User: The target is a DUF4197 domain-containing protein from Sphingomonadaceae.

Target sequence: MQAVGRRAVLAGFLATGVMALPGCTTIGRPSYTDIIENLLMLSSQRAFARLTQPDGFWDSQVARINMPVLFGRPGSVAQKVFRSPLFKEKLQRELNRIAEDGARVAAPIVYDAVRSLTVTDALALLRGGDTSATTFLRQSMGSGLVNAMIPELDRVMRMAEDPILNTAVNALTGVNMADAAHALALEADNAIWYEIGAQEADIRAHPESTNDGALIAALKLAKGI

Starting minibinder: MKLRKIILLFYYYYKYLAKYYYKKYKKAKSKKGRKKALLMYRKYKFKKDSQYWYYKNFYDFDQ

The predicted pose of the binder on its target:
Amino acid sequence: MQAVGRRAVLAGFLATGVMALPGCTTIGRPSYTDIIENLLMLSSQRAFARLTQPDGFWDSQVARINMPVLFGRPGSVAQKVFRSPLFKEKLQRELNRIAEDGARVAAPIVYDAVRSLTVTDALALLRGGDTSATTFLRQSMGSGLVNAMIPELDRVMRMAEDPILNTAVNALTGVNMADAAHALALEADNAIWYEIGAQEADIRAHPESTNDGALIAALKLAKGI
Amino acid sequence: MKLRKIILLFYYYYKYLAKYYYKKYKKAKSKKGRKKALLMYRKYKFKKDSQYWYYKNFYDFDQ
Repeated sequence: MQAVGRRAVLAGFLATGVMALPGCTTIGRPSYTDIIENLLMLSSQRAFARLTQPDGFWDSQVARINMPVLFGRPGSVAQKVFRSPLFKEKLQRELNRIAEDGARVAAPIVYDAVRSLTVTDALALLRGGDTSATTFLRQSMGSGLVNAMIPELDRVMRMAEDPILNTAVNALTGVNMADAAHALALEADNAIWYEIGAQEADIRAHPESTNDGALIAALKLAKGI
Repeated sequence: MKLRKIILLFYYYYKYLAKYYYKKYKKAKSKKGRKKALLMYRKYKFKKDSQYWYYKNFYDFDQ
């Protein structure tokens, strides 16, 4: 029994405000803030559903982390190691597998950020580009998602029994596991935000796929000037 | 500092890849190849722009 279906039945007005307010139909005009929250929650849930599956990053053409320059200075031992195509692929696969753990930490943090998001001009976000709400959320979170993922990525990287990863880190001049974990957190953050934005764009292009009548109506209204 | 240098290395790497896939997009002969090239261009442009944003807003270490 999901409240979302009942909001769809209410013909595209902001269902939460309308359903909760006795006799306040003038205040019950669609709350674009609630619509932005729903858009972002659905976008985030779809993104993390894809990214936290086994090989979720690796199998995605857009989320796959390409990292071979992370550890290279010209002329270093690390640079010579990263020239091997077989080593590069093995290293990339391992880093993308570890990024799944980062995404599992990131998901609830993004969901909480969506629920607490303060928006002063939600209509502008709805009328903005295909990823305008995602961009706004990312900017409001700043470095928070990166910072939250670093401890988990560092833990997983240190506990991994993977000679490819250990070889890459040990070969690097001036880089340690903490720096590698931070770099991977930045790459995971980038991939996560790209995927969330891609899901927002897809929802905007195919609003009927949401089965959320209020969201569908709001997106159609924002498209119509 | 070292992390900011890593961010710049990724910026130039993704800038190169975005340029590479934009060129492939313009040269594509099939609809499927054009669509894939455009997807990769958009991905690497986004990654490049994210590195720029990290570099300009490198407050993880300045705070």

Expert: The structures and binding effects that follow may be plausible, but all are computed rather than measured.

User: The first design gives the binder valine in place of Leu9, asparagine in place of Tyr13 and tyrosine in place of Arg42. Does it outperform the starting sequence?

Expert: No, it is predicted to underperform, so the starting sequence remains the current lead. In the binder's first helix, Asn13 rests against target Val69 as tyrosine did, and position 9 still only grazes the target, as does position 42 in the second helix. Binder Lys43 loses its contacts with target Gln61 and Val62. No single substitution can be blamed.

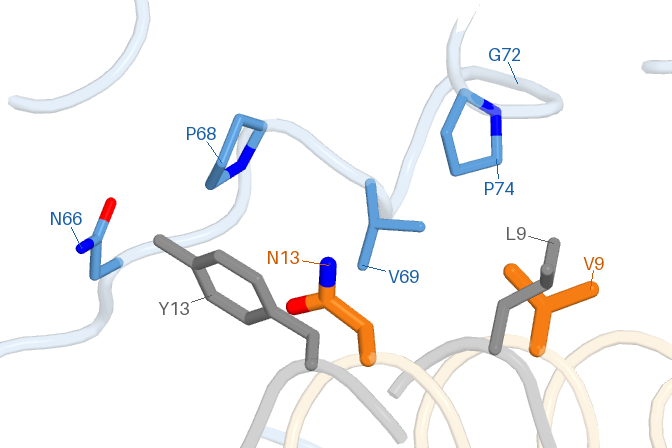
Asparagine replacing Tyr13 and valine replacing Leu9 near target Val69 and Gly72, with old side chains gray, new ones orange and target residues blue. Throughout, dashed lines are the polar contacts of just the one model drawn; the discussion ignores those that don't recur across predictions.

User: Would tyrosine in place of Phe61 strengthen the binder's grip?

Expert: No, predicted binding stays roughly where it was, and the lead is unchanged. Neither ring makes lasting contact from this loop position, so the added hydroxyl has no evident partner on the target.

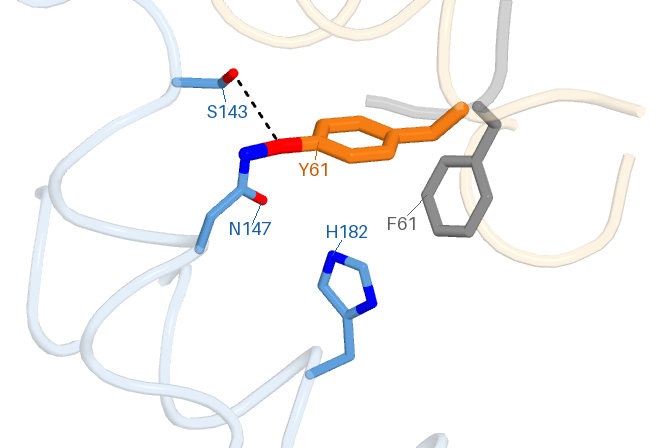
Tyrosine replacing binder Phe61, with target Ser143, Asn147 and His182.

User: Might tyrosine in place of binder Ser50 be expected to bind more poorly?

Expert: Yes, far poorer binding is expected, so serine stays. From the second helix, its small side chain hydrogen-bonds to target Arg138 and Asn190. With tyrosine, no reliable bound arrangement emerges. A reasonable inference is that the ring is too bulky for this spot.

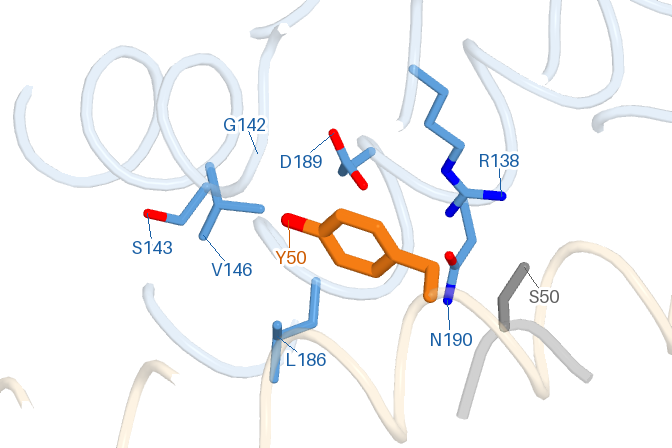
Tyrosine replacing binder Ser50, with target Arg138, Asp189 and Asn190.

User: Does the design with tyrosine in place of binder Gln51 outperform the current lead?

Expert: Yes, it is predicted to bind better and becomes the lead. Tyrosine keeps the hydrogen bond that glutamine makes from the second helix to target Glu187, and also lies against target Leu186. Elsewhere, binder Tyr13 and Phe61 gain contacts with target Pro68 and Val146, respectively. Extra nonpolar contact may help, though the gain need not come from position 51's own contacts.

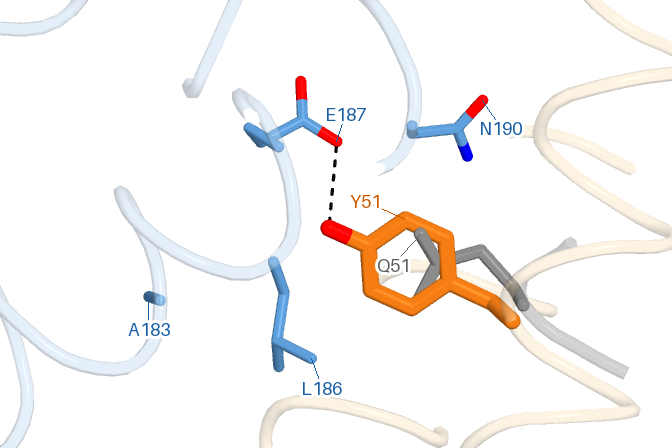
Tyrosine replacing binder Gln51, with target Leu186 and Glu187.

User: Would valine in place of Tyr54 tighten the binder's hold?

Expert: No, it greatly weakens the predicted hold and is dropped. Tyr54, in the second helix, hydrogen-bonds to target Arg138 and Asp189 and to the backbone of target Leu186 and Asn190, while leaning on Leu186. The valine design has no dependable placement on the target, plausibly because a short, nonpolar side chain cannot supply that network.

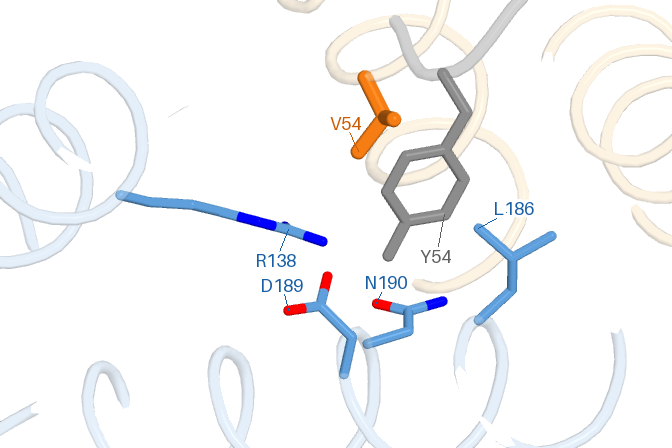
Valine replacing binder Tyr54, with target Arg138, Leu186, Asp189 and Asn190.

User: Might leucine in place of binder Ile7 make binding poorer?

Expert: No, similar binding is expected, and isoleucine stays. Both isomers sit against target Leu186 from the first helix, which suggests that this hydrophobic contact tolerates a change in branching.

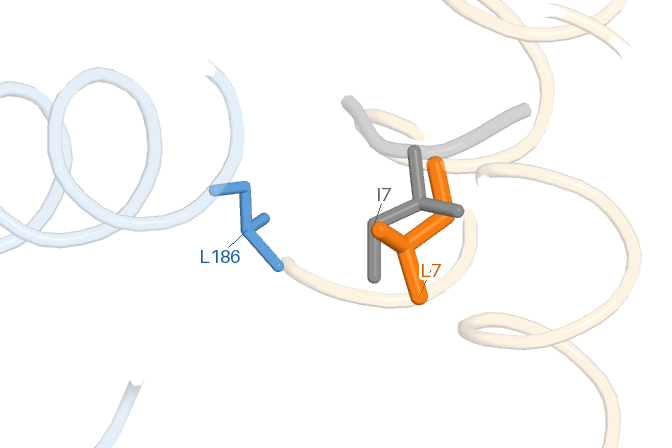
Leucine replacing binder Ile7, with target Leu186.

User: Does a binder with aspartate in place of Tyr54 outperform the current lead?

Expert: No, it is predicted to underperform badly, so tyrosine stays. The tyrosine's hydrogen bonds and packing disappear, and a negative charge now sits near the negative target Asp189. Repulsion probably compounds the loss of those contacts.

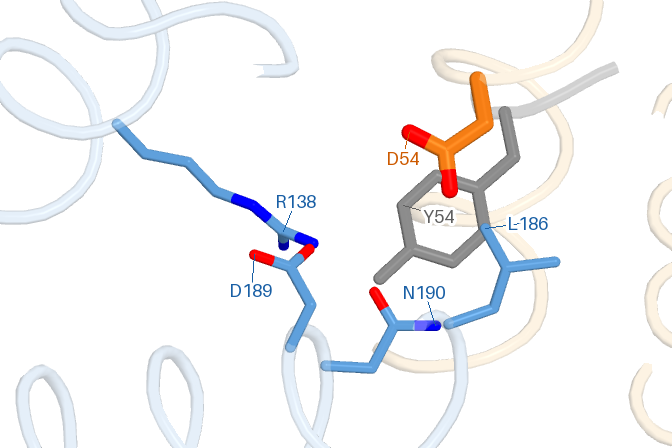
Aspartate replacing binder Tyr54, with target Arg138 and Asp189.

User: Would phenylalanine in place of Leu39 strengthen how the binder grips the target?

Expert: No, the modelled grip hardly changes, and leucine is kept. Leucine touches target Gln61 from the second helix, and the larger ring also reaches target Val62. Losses elsewhere may offset this, including the hydrogen bond from binder Lys43 to the backbone of target Arg64.

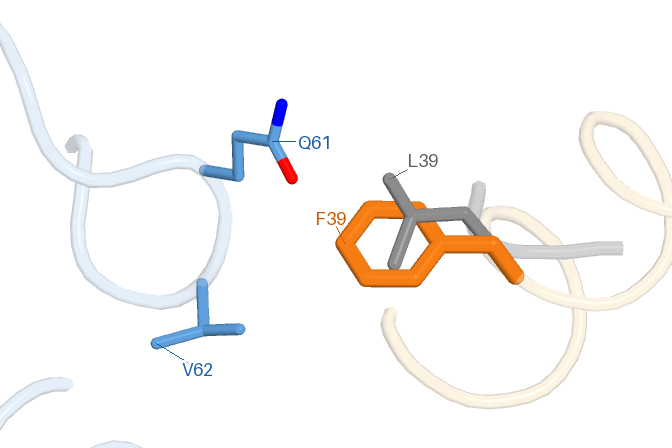
Phenylalanine replacing binder Leu39, with target Gln61 and Val62.

User: Might histidine in place of binder Tyr54 be expected to weaken binding?

Expert: Yes, much poorer binding is expected, and the lead stands. Histidine still hydrogen-bonds to target Arg138, Asp189 and Asn190 and touches Leu186, but lacks tyrosine's bonds to the target backbone. Binder Phe46 and Ser50 also lose contacts with target Asn190. The shorter ring may be unable to reproduce tyrosine's geometry, even with the same partners.

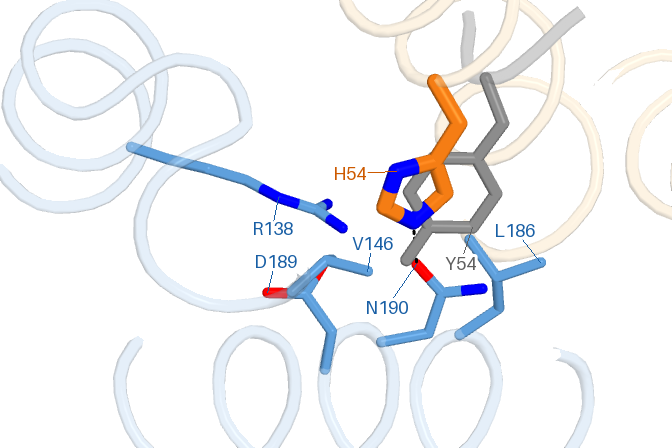
Histidine replacing binder Tyr54, with target Arg138, Leu186, Asp189 and Asn190.

User: Does the design with asparagine in place of binder Tyr51 beat the current lead?

Expert: No, they are predicted to perform alike, and Tyr51 is retained. Asparagine gives up the packing against target Leu186 and the hydrogen bond to Glu187, and merely brushes Asn190. New contacts from binder Met1, Ile6 and Phe10 may compensate. Tyrosine's own contacts therefore do not fully explain its earlier advantage over glutamine.

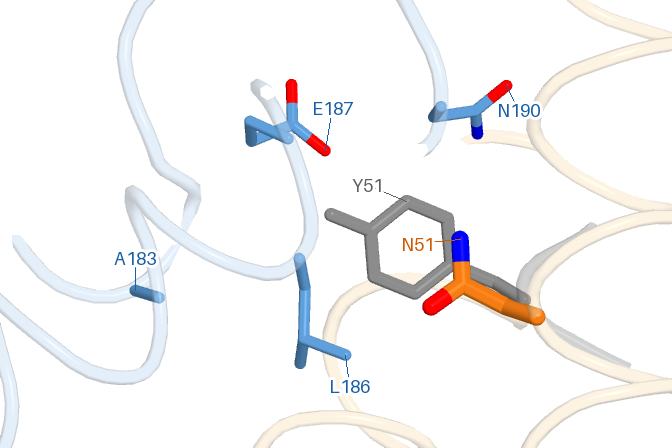
Asparagine replacing binder Tyr51, with target Leu186, Glu187 and Asn190.

User: Would phenylalanine in place of Ser50 give the binder a firmer grip?

Expert: No, the predicted grip is far weaker, so serine stays. Phenylalanine's side chain cannot make serine's hydrogen bonds to target Arg138 and Asn190, and the design finds no convincing bound position. Tyrosine fares similarly despite having a hydroxyl, so bulk is the likely shared problem.

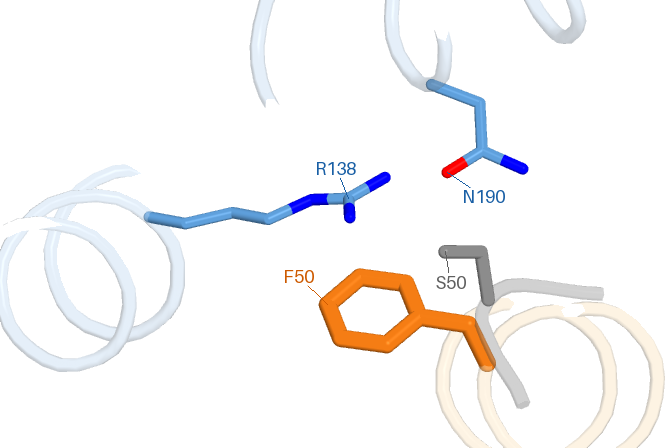
Phenylalanine replacing binder Ser50, with target Arg138 and Asn190.

User: Might a binder with glutamate in place of Tyr54 bind less well?

Expert: Yes, it is expected to bind far less well and is set aside. Its placement is too uncertain to read contacts from. Glutamate reaches farther than aspartate, but it still lacks tyrosine's ring and would presumably bring the same negative charge toward target Asp189.

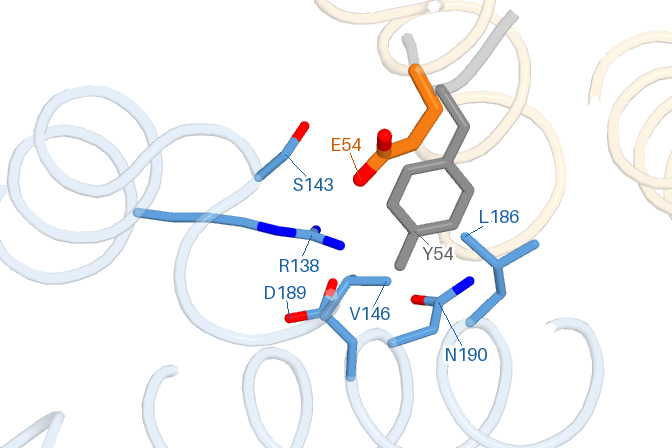
Glutamate replacing binder Tyr54, with target Arg138, Leu186 and Asp189.

User: Does serine in place of binder Tyr54 improve on the current lead?

Expert: No, it falls far short in predicted binding, and tyrosine stays. Serine makes no stable contact with the target, leaving none of tyrosine's network around target Arg138 and Asp189. A hydroxyl alone seems insufficient without the long, rigid ring that positions it.

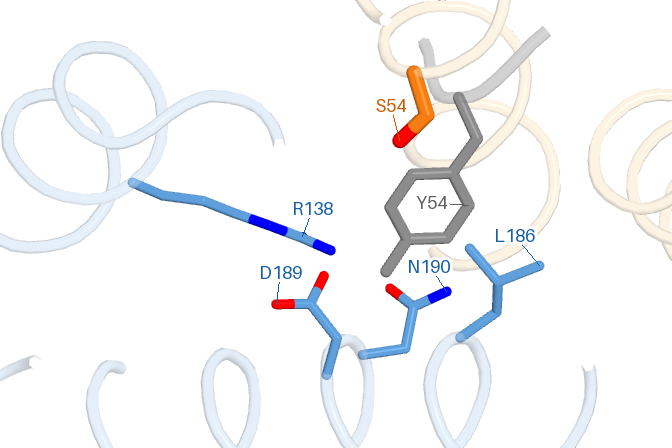
Serine replacing binder Tyr54, with target Arg138, Asp189 and Asn190.

User: Would tyrosine in place of Phe58 strengthen the binder's hold?

Expert: Yes, it strengthens predicted binding and joins Tyr51 in the lead. Phenylalanine, late in the second helix, has no persistent target contact, and tyrosine only skims target His182. Binder Asp62 gains packing and a backbone hydrogen bond with target Asn147, while binder Phe10 and Tyr14 lose packing against target Glu187. The benefit may be indirect, since the new side chain's contact explains little.

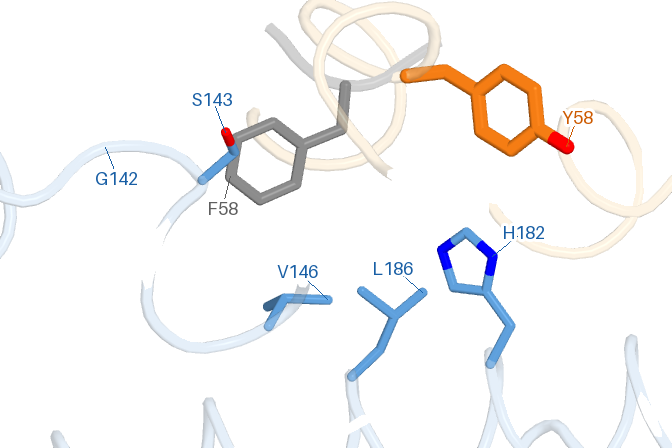
Tyrosine replacing binder Phe58, with target Val146, His182 and Leu186.

User: Might lysine in place of binder Tyr13 be expected to bind more poorly?

Expert: No, binding is predicted to be similar, and tyrosine is kept. In the current lead, Tyr13 has no consistent target contact, and lysine only grazes target Val69, so little appears to be lost or gained.

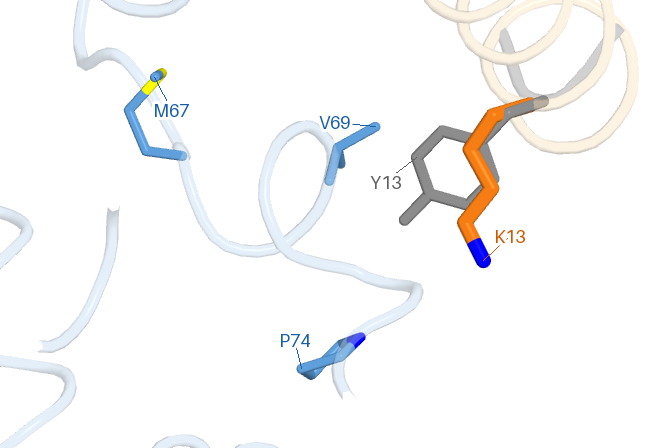
Lysine replacing binder Tyr13, with target Met67, Val69 and Pro74.

User: Does a binder with arginine in place of Lys47, glycine in place of Ser50 and isoleucine in place of Asn57 outperform the current lead?

Expert: Yes, it is predicted to outperform, and all three second-helix substitutions carry forward. Lysine's salt bridge to target Glu187 is lost. Instead, Arg47 hydrogen-bonds to the backbone of target Val62, bonds through its own backbone to target Asn190, and lies against Asn190 and Ala191. Gly50 trades serine's hydrogen bonds to target Arg138 and Asn190 for faint contact. Ile57 brushes target Gly142 and Ser143, where asparagine had no lasting contact.

Binder Phe10 and Tyr14 also regain their packing against target Glu187, and binder Trp53 meets target Arg138. Glycine may let the helix settle closer while arginine reaches new partners, but their effects cannot be separated from each other or from isoleucine's.

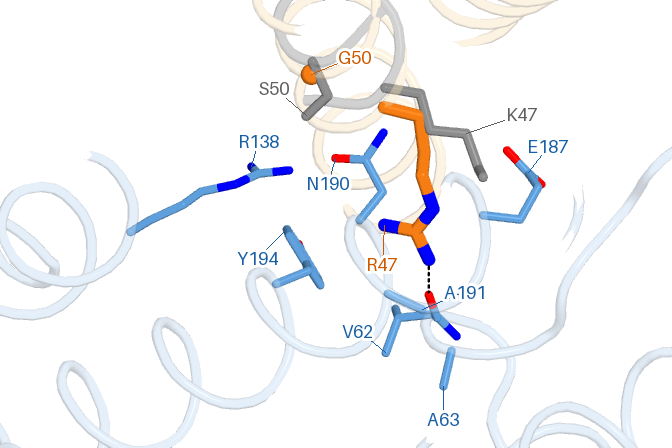
Arginine replacing binder Lys47 and glycine replacing Ser50, with target Val62, Arg138, Glu187 and Asn190.

User: Would histidine in place of Lys36 tighten the binder's grip?

Expert: No, computed binding stays about level, and lysine remains. Histidine turns a glancing contact between the second helix and target Gln61 into a hydrogen bond. That bond to a target loop may gain little over bonding with water.

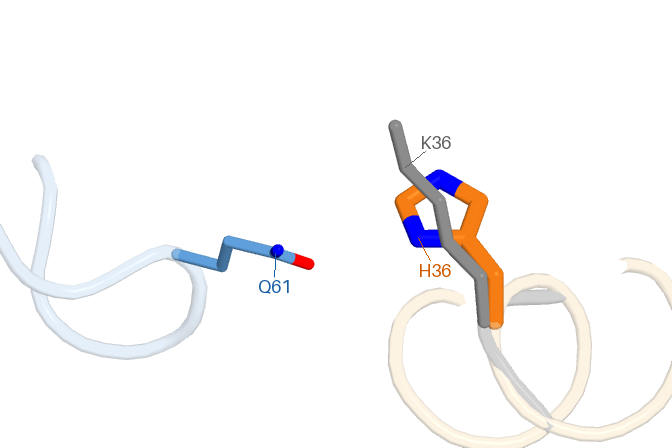
Histidine replacing binder Lys36, with target Gln61.

User: Might glutamine in place of binder Trp53 lead to poorer binding?

Expert: No, comparable binding is expected, and the lead keeps tryptophan. Its ring rests on target Arg138 and Gly142 from the second helix, whereas glutamine makes no sustained contact. That packing appears dispensable in this design.

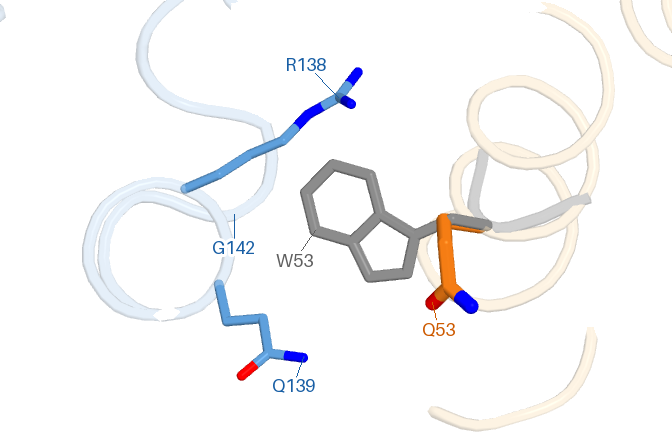
Glutamine replacing binder Trp53, with target Arg138, Gln139 and Gly142.

User: Which design is best overall?

Expert: It is the one carrying Arg47, Gly50, Tyr51, Ile57 and Tyr58. It is predicted to bind far better than the starting sequence, and its interface is modelled with confidence.

Final sequence: MKLRKIILLFYYYYKYLAKYYYKKYKKAKSKKGRKKALLMYRKYKFRKDGYYWYYKIYYDFDQ

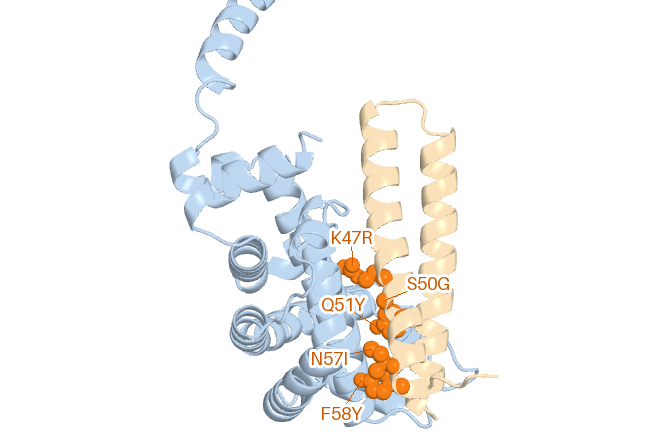
The whole final complex, with the target pale blue, the binder pale orange and side chains that differ from the start as orange spheres.

User: What does this target want from a binder?

Expert: Above all, the predictions favor tyrosine at binder position 54, where it combines packing with hydrogen bonds among target Arg138, Leu186, Asp189 and Asn190. Valine, serine, histidine, aspartate and glutamate are all strongly disfavored there. Binder position 50 favors a small residue, serine or glycine, and aromatic rings are best avoided.

Around that core, the predictions favor binder Tyr51 over glutamine beside target Leu186 and Glu187, although asparagine does about as well as tyrosine. They also favor Tyr58 over phenylalanine, and Arg47, Gly50 and Ile57 as a set.

In the final model, binder Phe10 covers the hydrophobic target residues Met67, Val69 and Leu70, and binder Phe46 meets the rings of target Trp193 and Tyr194. Binder Tyr14 hydrogen-bonds to target Glu187, and binder Lys43 to the backbone of target Gln61 and Arg64. These four binder positions are never varied, so their preferences are inferred from structure alone.

The single substitutions at binder positions 7, 13, 36, 39, 53 and 61 change predicted binding little, even when they add a contact. The predictions favor keeping the tyrosine network at 54 intact, with little bulk one helical turn away at 50.